A patch of helix with oily side chains on show, edged by acidic residues and a proline-containing loop, sets a binder two problems at once. It must cover the greasy surface snugly, yet also satisfy the charged and polar groups around it. The target here is the co-chaperone DjlA N-terminal domain-containing protein from a Gammaproteobacteria bacterium, and the binder is a nanobody, which reaches it with three loops: CDR1, CDR2 and CDR3.

Everything said here about structure or binding comes from computer prediction, not from experiment.

Target sequence: MQLMEPGYLEGKSRSARAMRDLFIAGAILIAEADRGITEKERAVLKGFLGEAYAIDKLDSARLATLLPQRITDVKNETAFSQRMQVIRDLCLVASADKPVATGEVLVLNRIAEGLEVPLSFVEQSLDIPSDLD

Starting nanobody: QVQLVESGGGLVQAGGSLRLSCAASGINFLFYTMAWYRQDPGKQRALVARITVGGIINYDDSVKGRFTISRDNAKNTVHLQMNSLKPEDTAVYYCNAENSSRGLNYWGQGTQVTVSS

Residues are numbered sequentially along each chain, not by an antibody scheme. In the starting model, binder L30 and F31 cover the oily ground around target V105, while binder T52, G54 and I56 meet target E113. Binder N28 and Y32 reach target D131, and the CDR3 loop lies near target P118, S120 and E123. Each variant below is compared with the template, the best design so far.

## S101D in CDR3

Binder S101 packs against target P118, and its side chain hydrogen-bonds to the backbone of target S120. Were the binder to carry D101 instead, how would it fare against the template?

Likely better, so S101D joins the template. D101 keeps both contacts and adds a hydrogen bond to the backbone of target L119. Elsewhere, binder N28 swaps a side-chain hydrogen bond to target D131 for one to target E123. A compact, charged side chain probably suits this polar stretch of backbone.

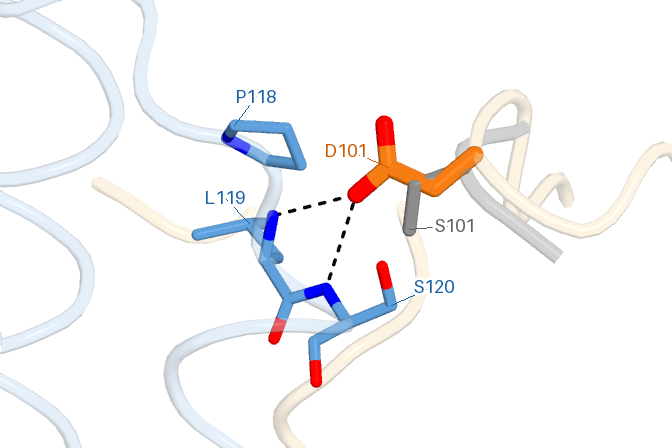
Binder S101D beside target P118, L119 and S120, with the old side chain in gray, the new one in orange and the target's residues in blue. Only one of the repeated predictions is pictured each time, with dashes for its possible hydrogen bonds; the text counts only contacts that most of the models share.

## D101K in CDR3

The same position now goes from acid to base. D101 in the template packs on target P118 and hydrogen-bonds to the backbone of target L119 and S120. Is the effect of D101K on interface affinity enhancing, neutral or detrimental?

Detrimental, and by a wide margin, according to the prediction. The model finds no placement for K101 that it trusts. Lysine is longer and carries the opposite charge, which probably costs the binder its fit against that backbone.

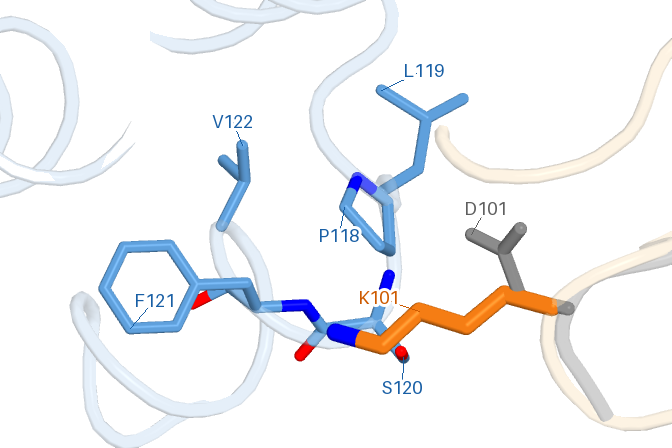
Binder D101K laid onto the earlier design's pose, with target P118, L119, S120, F121 and V122.

## F31P in CDR1

Binder F31 packs against target V105, N109, V122, E123 and I128, a broad set of contacts for one side chain. Would the F31P variant outcompete the template for the target?

No, it would plausibly lose, and heavily. The predicted interface is no longer confident, so there are no reliable new contacts to describe. Proline is much smaller than phenylalanine and has no aromatic ring, so it probably leaves much of the oily surface uncovered.

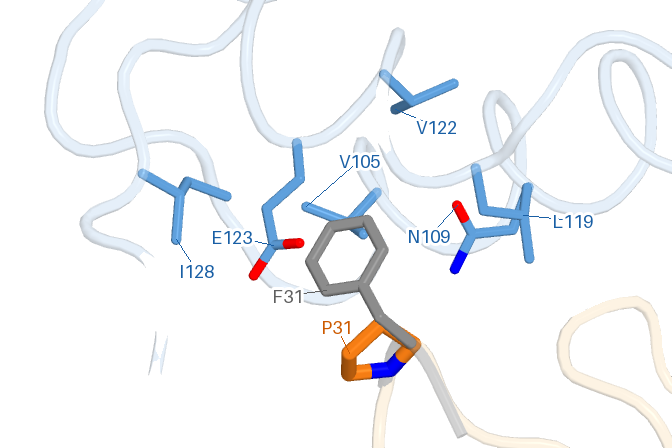
Binder F31P laid onto the earlier design's pose, with target V105, N109, L119, V122, E123 and I128.

## L30F in CDR1

Next door, binder L30 packs on target T102, V105 and L106, and its backbone hydrogen-bonds to target N109. Can a variant with phenylalanine here out-bind the template?

No, it is predicted to fall far short. F30 gets no dependable pose. Both side chains are hydrophobic, so oiliness alone does not separate them. The larger aromatic ring may simply be too big for the space leucine occupies.

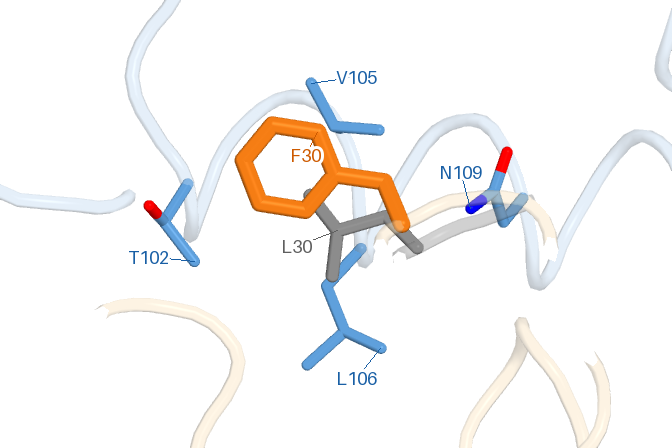
Binder L30F with target T102, V105, L106 and N109.

## F31I in CDR1 with L104F in CDR3

This variant makes two replacements. F31 has the broad packing already described, and binder L104 packs on target L132. Were the binder to carry both F31I and L104F, how would it compare with the template?

Likely far worse. Neither I31 nor F104 is placed with confidence. Isoleucine is still hydrophobic but lacks phenylalanine's flat ring, which may matter at position 31. Because both positions change together, the loss cannot be pinned on either one.

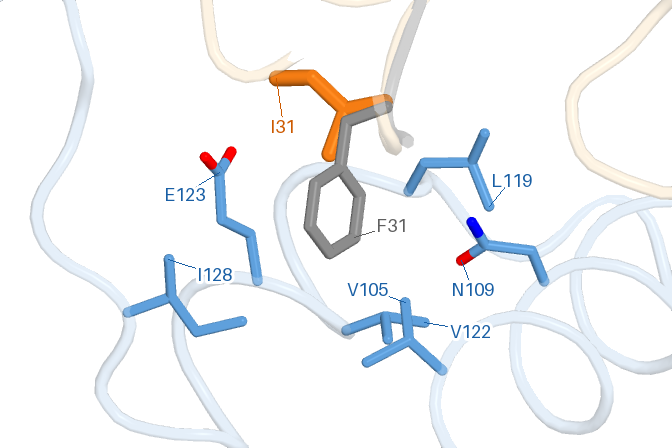
Binder F31I laid onto the earlier design's pose, with target V105, N109, L119, V122, E123 and I128.

## F31R and Y32R in CDR1

Here two neighbors both become arginine. F31 packs across target V105, N109, V122, E123 and I128, while binder Y32 packs on target D131 and hydrogen-bonds to it. Is the pair enhancing, neutral or detrimental for affinity?

Strongly detrimental, as predicted. The model settles on no reliable position for either arginine. There are acids nearby to attract positive charge, but R31 also puts a charged group where an oily ring had been, a likely cost. The pair does not show how much each replacement contributes.

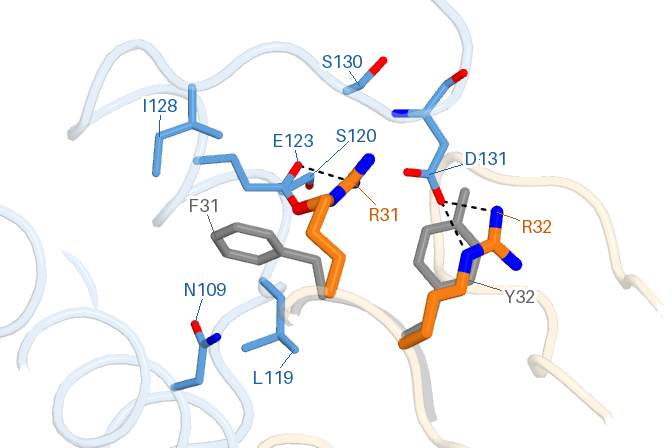
Binder F31R and Y32R with target N109, L119, S120, E123, I128, S130 and D131.

## F31T in CDR1

Position 31 changes alone again, with the template's F31 still spread over target V105, N109, V122, E123 and I128. Would the F31T variant outcompete the template?

No, it would plausibly lose by a large margin. T31 has no trustworthy pose. Threonine is small and partly polar, so it probably cannot replace the hydrophobic coverage of phenylalanine.

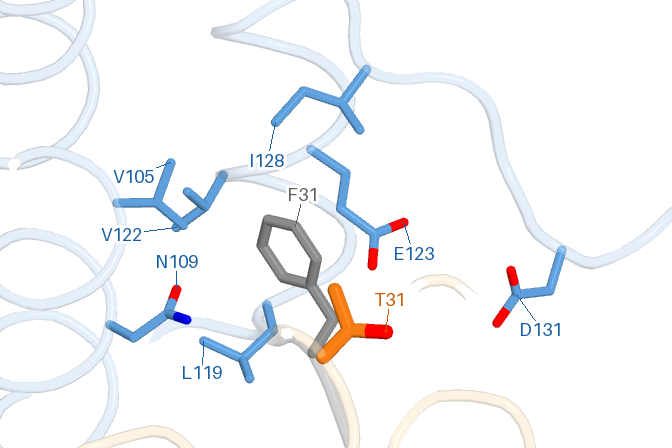
Binder F31T with target V105, N109, L119, V122, E123, I128 and D131.

## Y32M in CDR1 with L104Y in CDR3

Binder Y32 both packs on target D131 and hydrogen-bonds to it, and binder L104 packs on target L132. Can a variant carrying Y32M and L104Y out-bind the template?

No, the prediction puts it far behind. M32 only grazes target D131, while Y104 now packs on that same residue. Binder R102 also loses its hydrogen bond to target S130. Methionine's uncharged, oily side chain is probably a poor partner for an acid, though L104Y may share the blame.

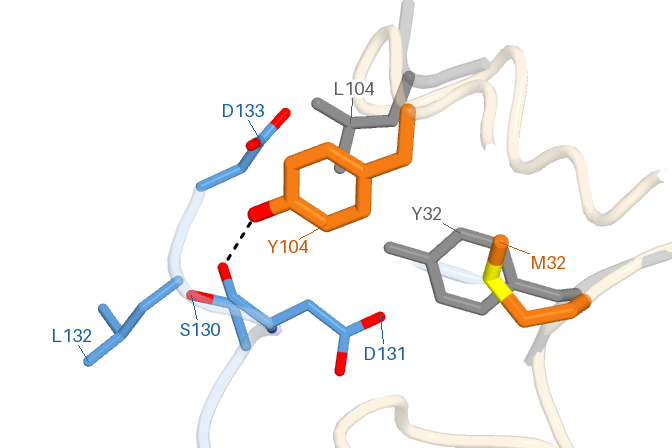
Binder Y32M and L104Y with target S130, D131, L132 and D133.

## Y32K and T33N in CDR1

Y32 still holds target D131 by packing and a hydrogen bond. Its neighbor, binder T33, has no steady contact with the target. Were the binder to carry Y32K and T33N, how would it fare against the template?

Likely better, so both replacements are carried forward. K32 forms a salt bridge with target D131, and N33 only brushes target E113. Binder D101 gains a hydrogen bond to target S120, although binder R102 loses its salt bridge with target E123. Pairing opposite charges at D131 is a plausible source of the gain, but T33N has not been tested separately.

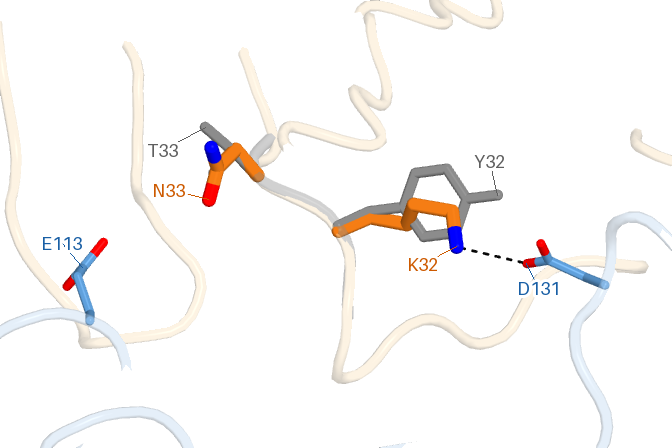
Binder Y32K and T33N with target E113 and D131.

## D101Y in CDR3

In the updated template, D101 packs on target P118 and L119. It also hydrogen-bonds to the backbone of L119 and S120, and to S120 itself. Is D101Y enhancing, neutral or detrimental?

Detrimental, with a large predicted loss. Y101 packs on target S120, but the hydrogen bonds of D101 are gone. Tyrosine is bulky and uncharged, and its added surface probably does not repay those polar contacts.

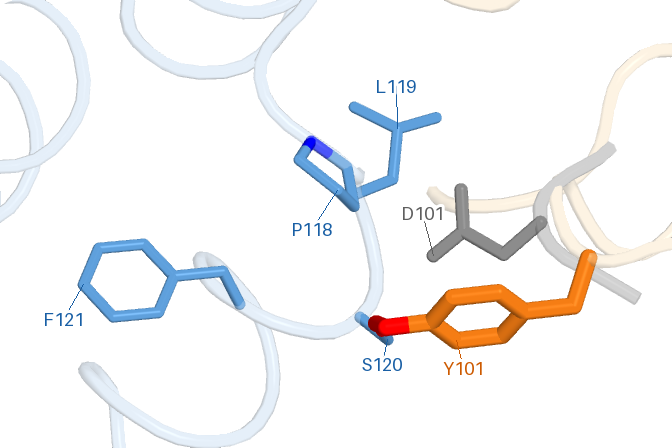
Binder D101Y with target P118, L119, S120 and F121.

## K32R in CDR1

This replacement keeps the positive charge. K32 in the template makes a salt bridge with target D131. Would an arginine variant outcompete it?

No, it would plausibly lose, though the predicted drop is smaller than most seen so far. R32 makes the same salt bridge with target D131. The listed contacts therefore do not explain the preference for lysine.

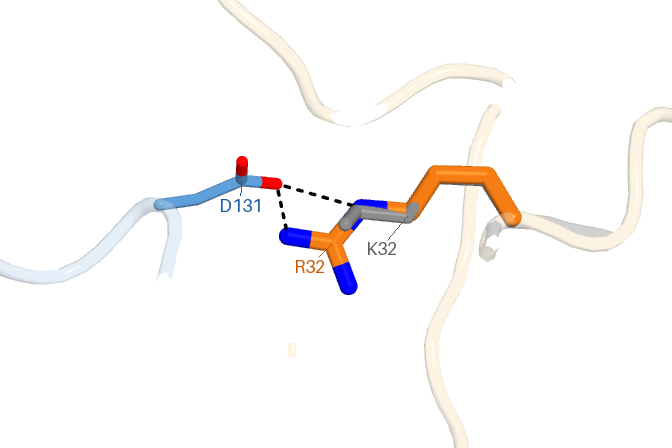
Binder K32R with target D131.

## I27W in CDR1 with L104G in CDR3

Binder I27 just grazes target D131, and L104 packs on target L132. Can the variant with I27W and L104G out-bind the template?

No, it falls far short in the prediction. W27 packs on target I128 and binder F31 picks up target L119, but G104 has no steady contact. Losing the leucine side chain may hurt, yet the two replacements cannot be separated, and the new contacts alone would not suggest so large a loss.

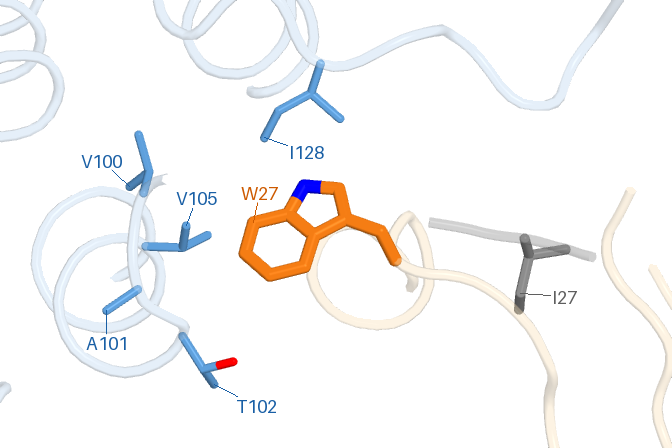
Binder I27W, with the old binder laid onto the new pose, and target V100, A101, T102, V105 and I128.

## L30I in CDR1

L30 now packs on target T102 and V105, with its backbone hydrogen-bonded to target N109. Were the binder to carry isoleucine here, how would it compare with the template?

Likely on par, so the template keeps L30. I30 retains all those contacts and also packs on target L106. Leucine and isoleucine are similar in size and both hydrophobic, which probably explains the near tie.

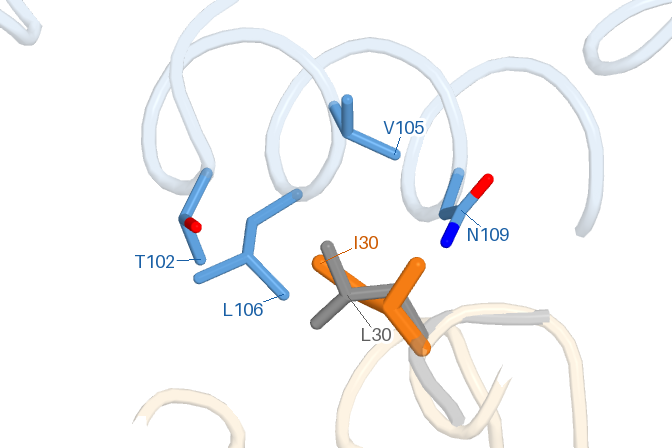
Binder L30I with target T102, V105, L106 and N109.

## R102V in CDR3

Binder R102 packs on target L132 and has no other listed contact in the current template. Is replacing it with valine enhancing, neutral or detrimental?

Enhancing, by prediction, so R102V is carried forward. Yet V102 makes no steady contact with the target, and binder L104 loses its packing on target L132. The contacts give no reason for the improvement.

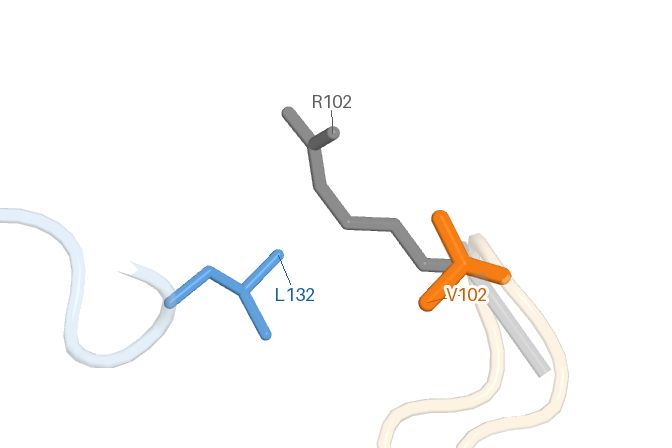
Binder R102V with target L132.

## F31Y in CDR1 with L104N in CDR3

F31 retains its packing on target V105, N109, V122, E123 and I128, while L104 now only skims target L132. Would the variant with F31Y and L104N outcompete the template?

No, it would plausibly lose badly. Y31 still packs on V105, N109, E123 and I128, trades V122 for L119, and adds a hydrogen bond to N109, all on the target. N104 has no steady contact. Keeping an aromatic ring is evidently not enough in this pair, but the contacts do not explain why.

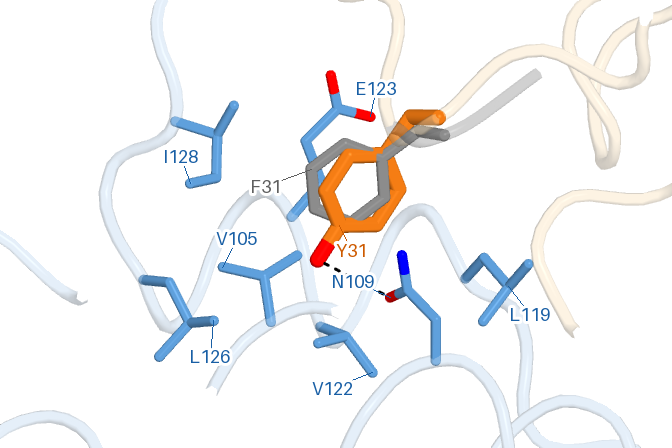
Binder F31Y with target V105, N109, L119, V122, E123, L126 and I128.

## N28Y in CDR1

Binder N28 hydrogen-bonds to target E123 and to the backbone of target P129. It also packs on target D131, and its own backbone hydrogen-bonds there. Can the N28Y variant out-bind the template?

No, it is predicted to fall far short. Y28 packs on target I128, and the previous contacts disappear. Tyrosine's bulk probably does not make up for the polar network lost with the smaller asparagine.

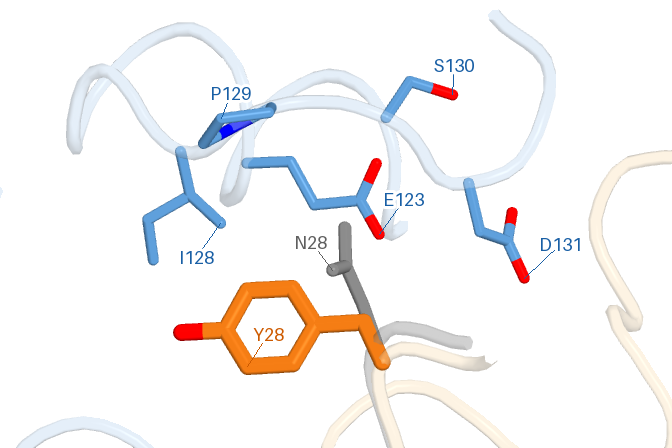
Binder N28Y with target E123, I128, P129, S130 and D131.

## L30Y in CDR1 with D101V in CDR3

L30 packs on target T102 and V105, with its backbone bonded to N109. D101 packs on target P118 and L119 and hydrogen-bonds around L119 and S120. Were the binder to carry L30Y and D101V, how would it fare?

Likely far worse than the template. Neither new side chain has a dependable pose. Tyrosine is larger than leucine, and valine cannot replace aspartate's side-chain hydrogen bonds. Either change could plausibly hurt, but their shares are unknown.

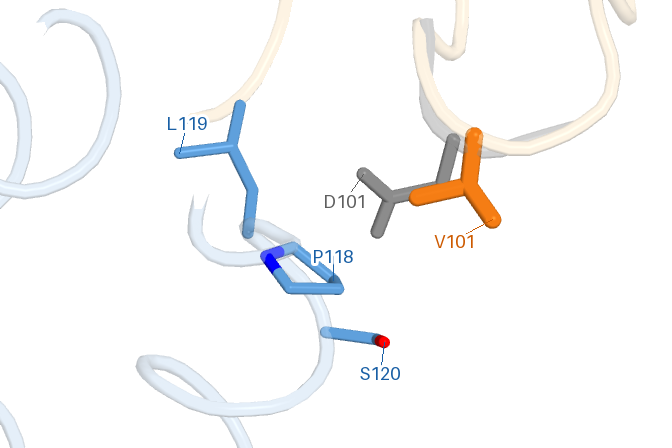
Binder D101V laid onto the earlier design's pose, with target P118, L119 and S120.

## N28E in CDR1 with D101S in CDR3

N28 still links target E123, P129 and D131, and D101 still holds target P118, L119 and S120. Is the combination of N28E and D101S enhancing, neutral or detrimental?

Detrimental, again with a large predicted loss. Neither E28 nor S101 is placed confidently. A negative charge at position 28 would probably sit poorly near two target acids, but D101S changes at the same time, so the cause stays open.

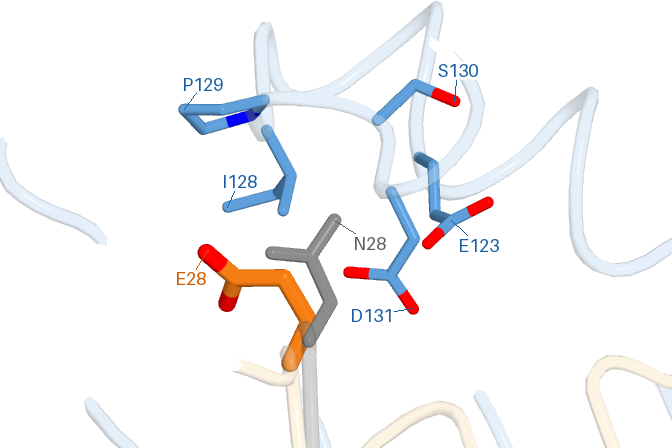
Binder N28E with target E123, I128, P129, S130 and D131.

The best design is therefore the template with S101D, Y32K, T33N and R102V, predicted to be far better than the starting nanobody.

Final nanobody: QVQLVESGGGLVQAGGSLRLSCAASGINFLFKNMAWYRQDPGKQRALVARITVGGIINYDDSVKGRFTISRDNAKNTVHLQMNSLKPEDTAVYYCNAENSDVGLNYWGQGTQVTVSS

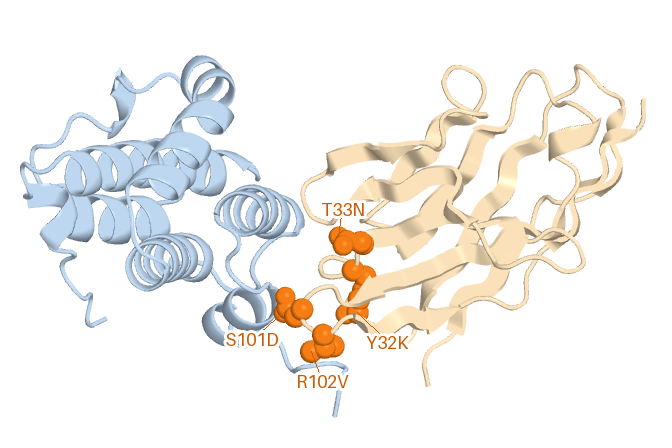
The whole final complex, with the target in pale blue, the binder in pale orange and the side chains that differ from the start as orange spheres.

## What this target wants from a binder

The predictions favor a hydrophobic center in CDR1. Position 31 wants phenylalanine: proline and threonine fail on their own, and isoleucine, arginine and tyrosine fail alongside other changes. Position 30 wants a mid-sized aliphatic side chain. Leucine and isoleucine look equivalent, phenylalanine is much worse, and tyrosine fails in a pair.

Around that center, polar groups need matching. N28 is best left as asparagine, since tyrosine loses its contacts and glutamate fares badly in a pair. At position 32, lysine facing target D131 is favored. Arginine is worse despite making the same salt bridge, so charge is not the whole story.

In CDR3, position 101 favors aspartate, which is compact and hydrogen-bonds near target L119 and S120. Serine ranks lower in the starting design, and lysine and tyrosine are far worse. Valine at 102 is favored for reasons the contacts do not show. Position 104 remains unresolved, because every replacement there comes with another.

In CDR2, T52, V53, G54 and I56 contact target E113, N109 and L119, but none of them is tested. Keeping them is the cautious choice. The main things to avoid are shrinking or charging position 31, adding bulk at 30 or 101, and giving up the polar contacts of N28.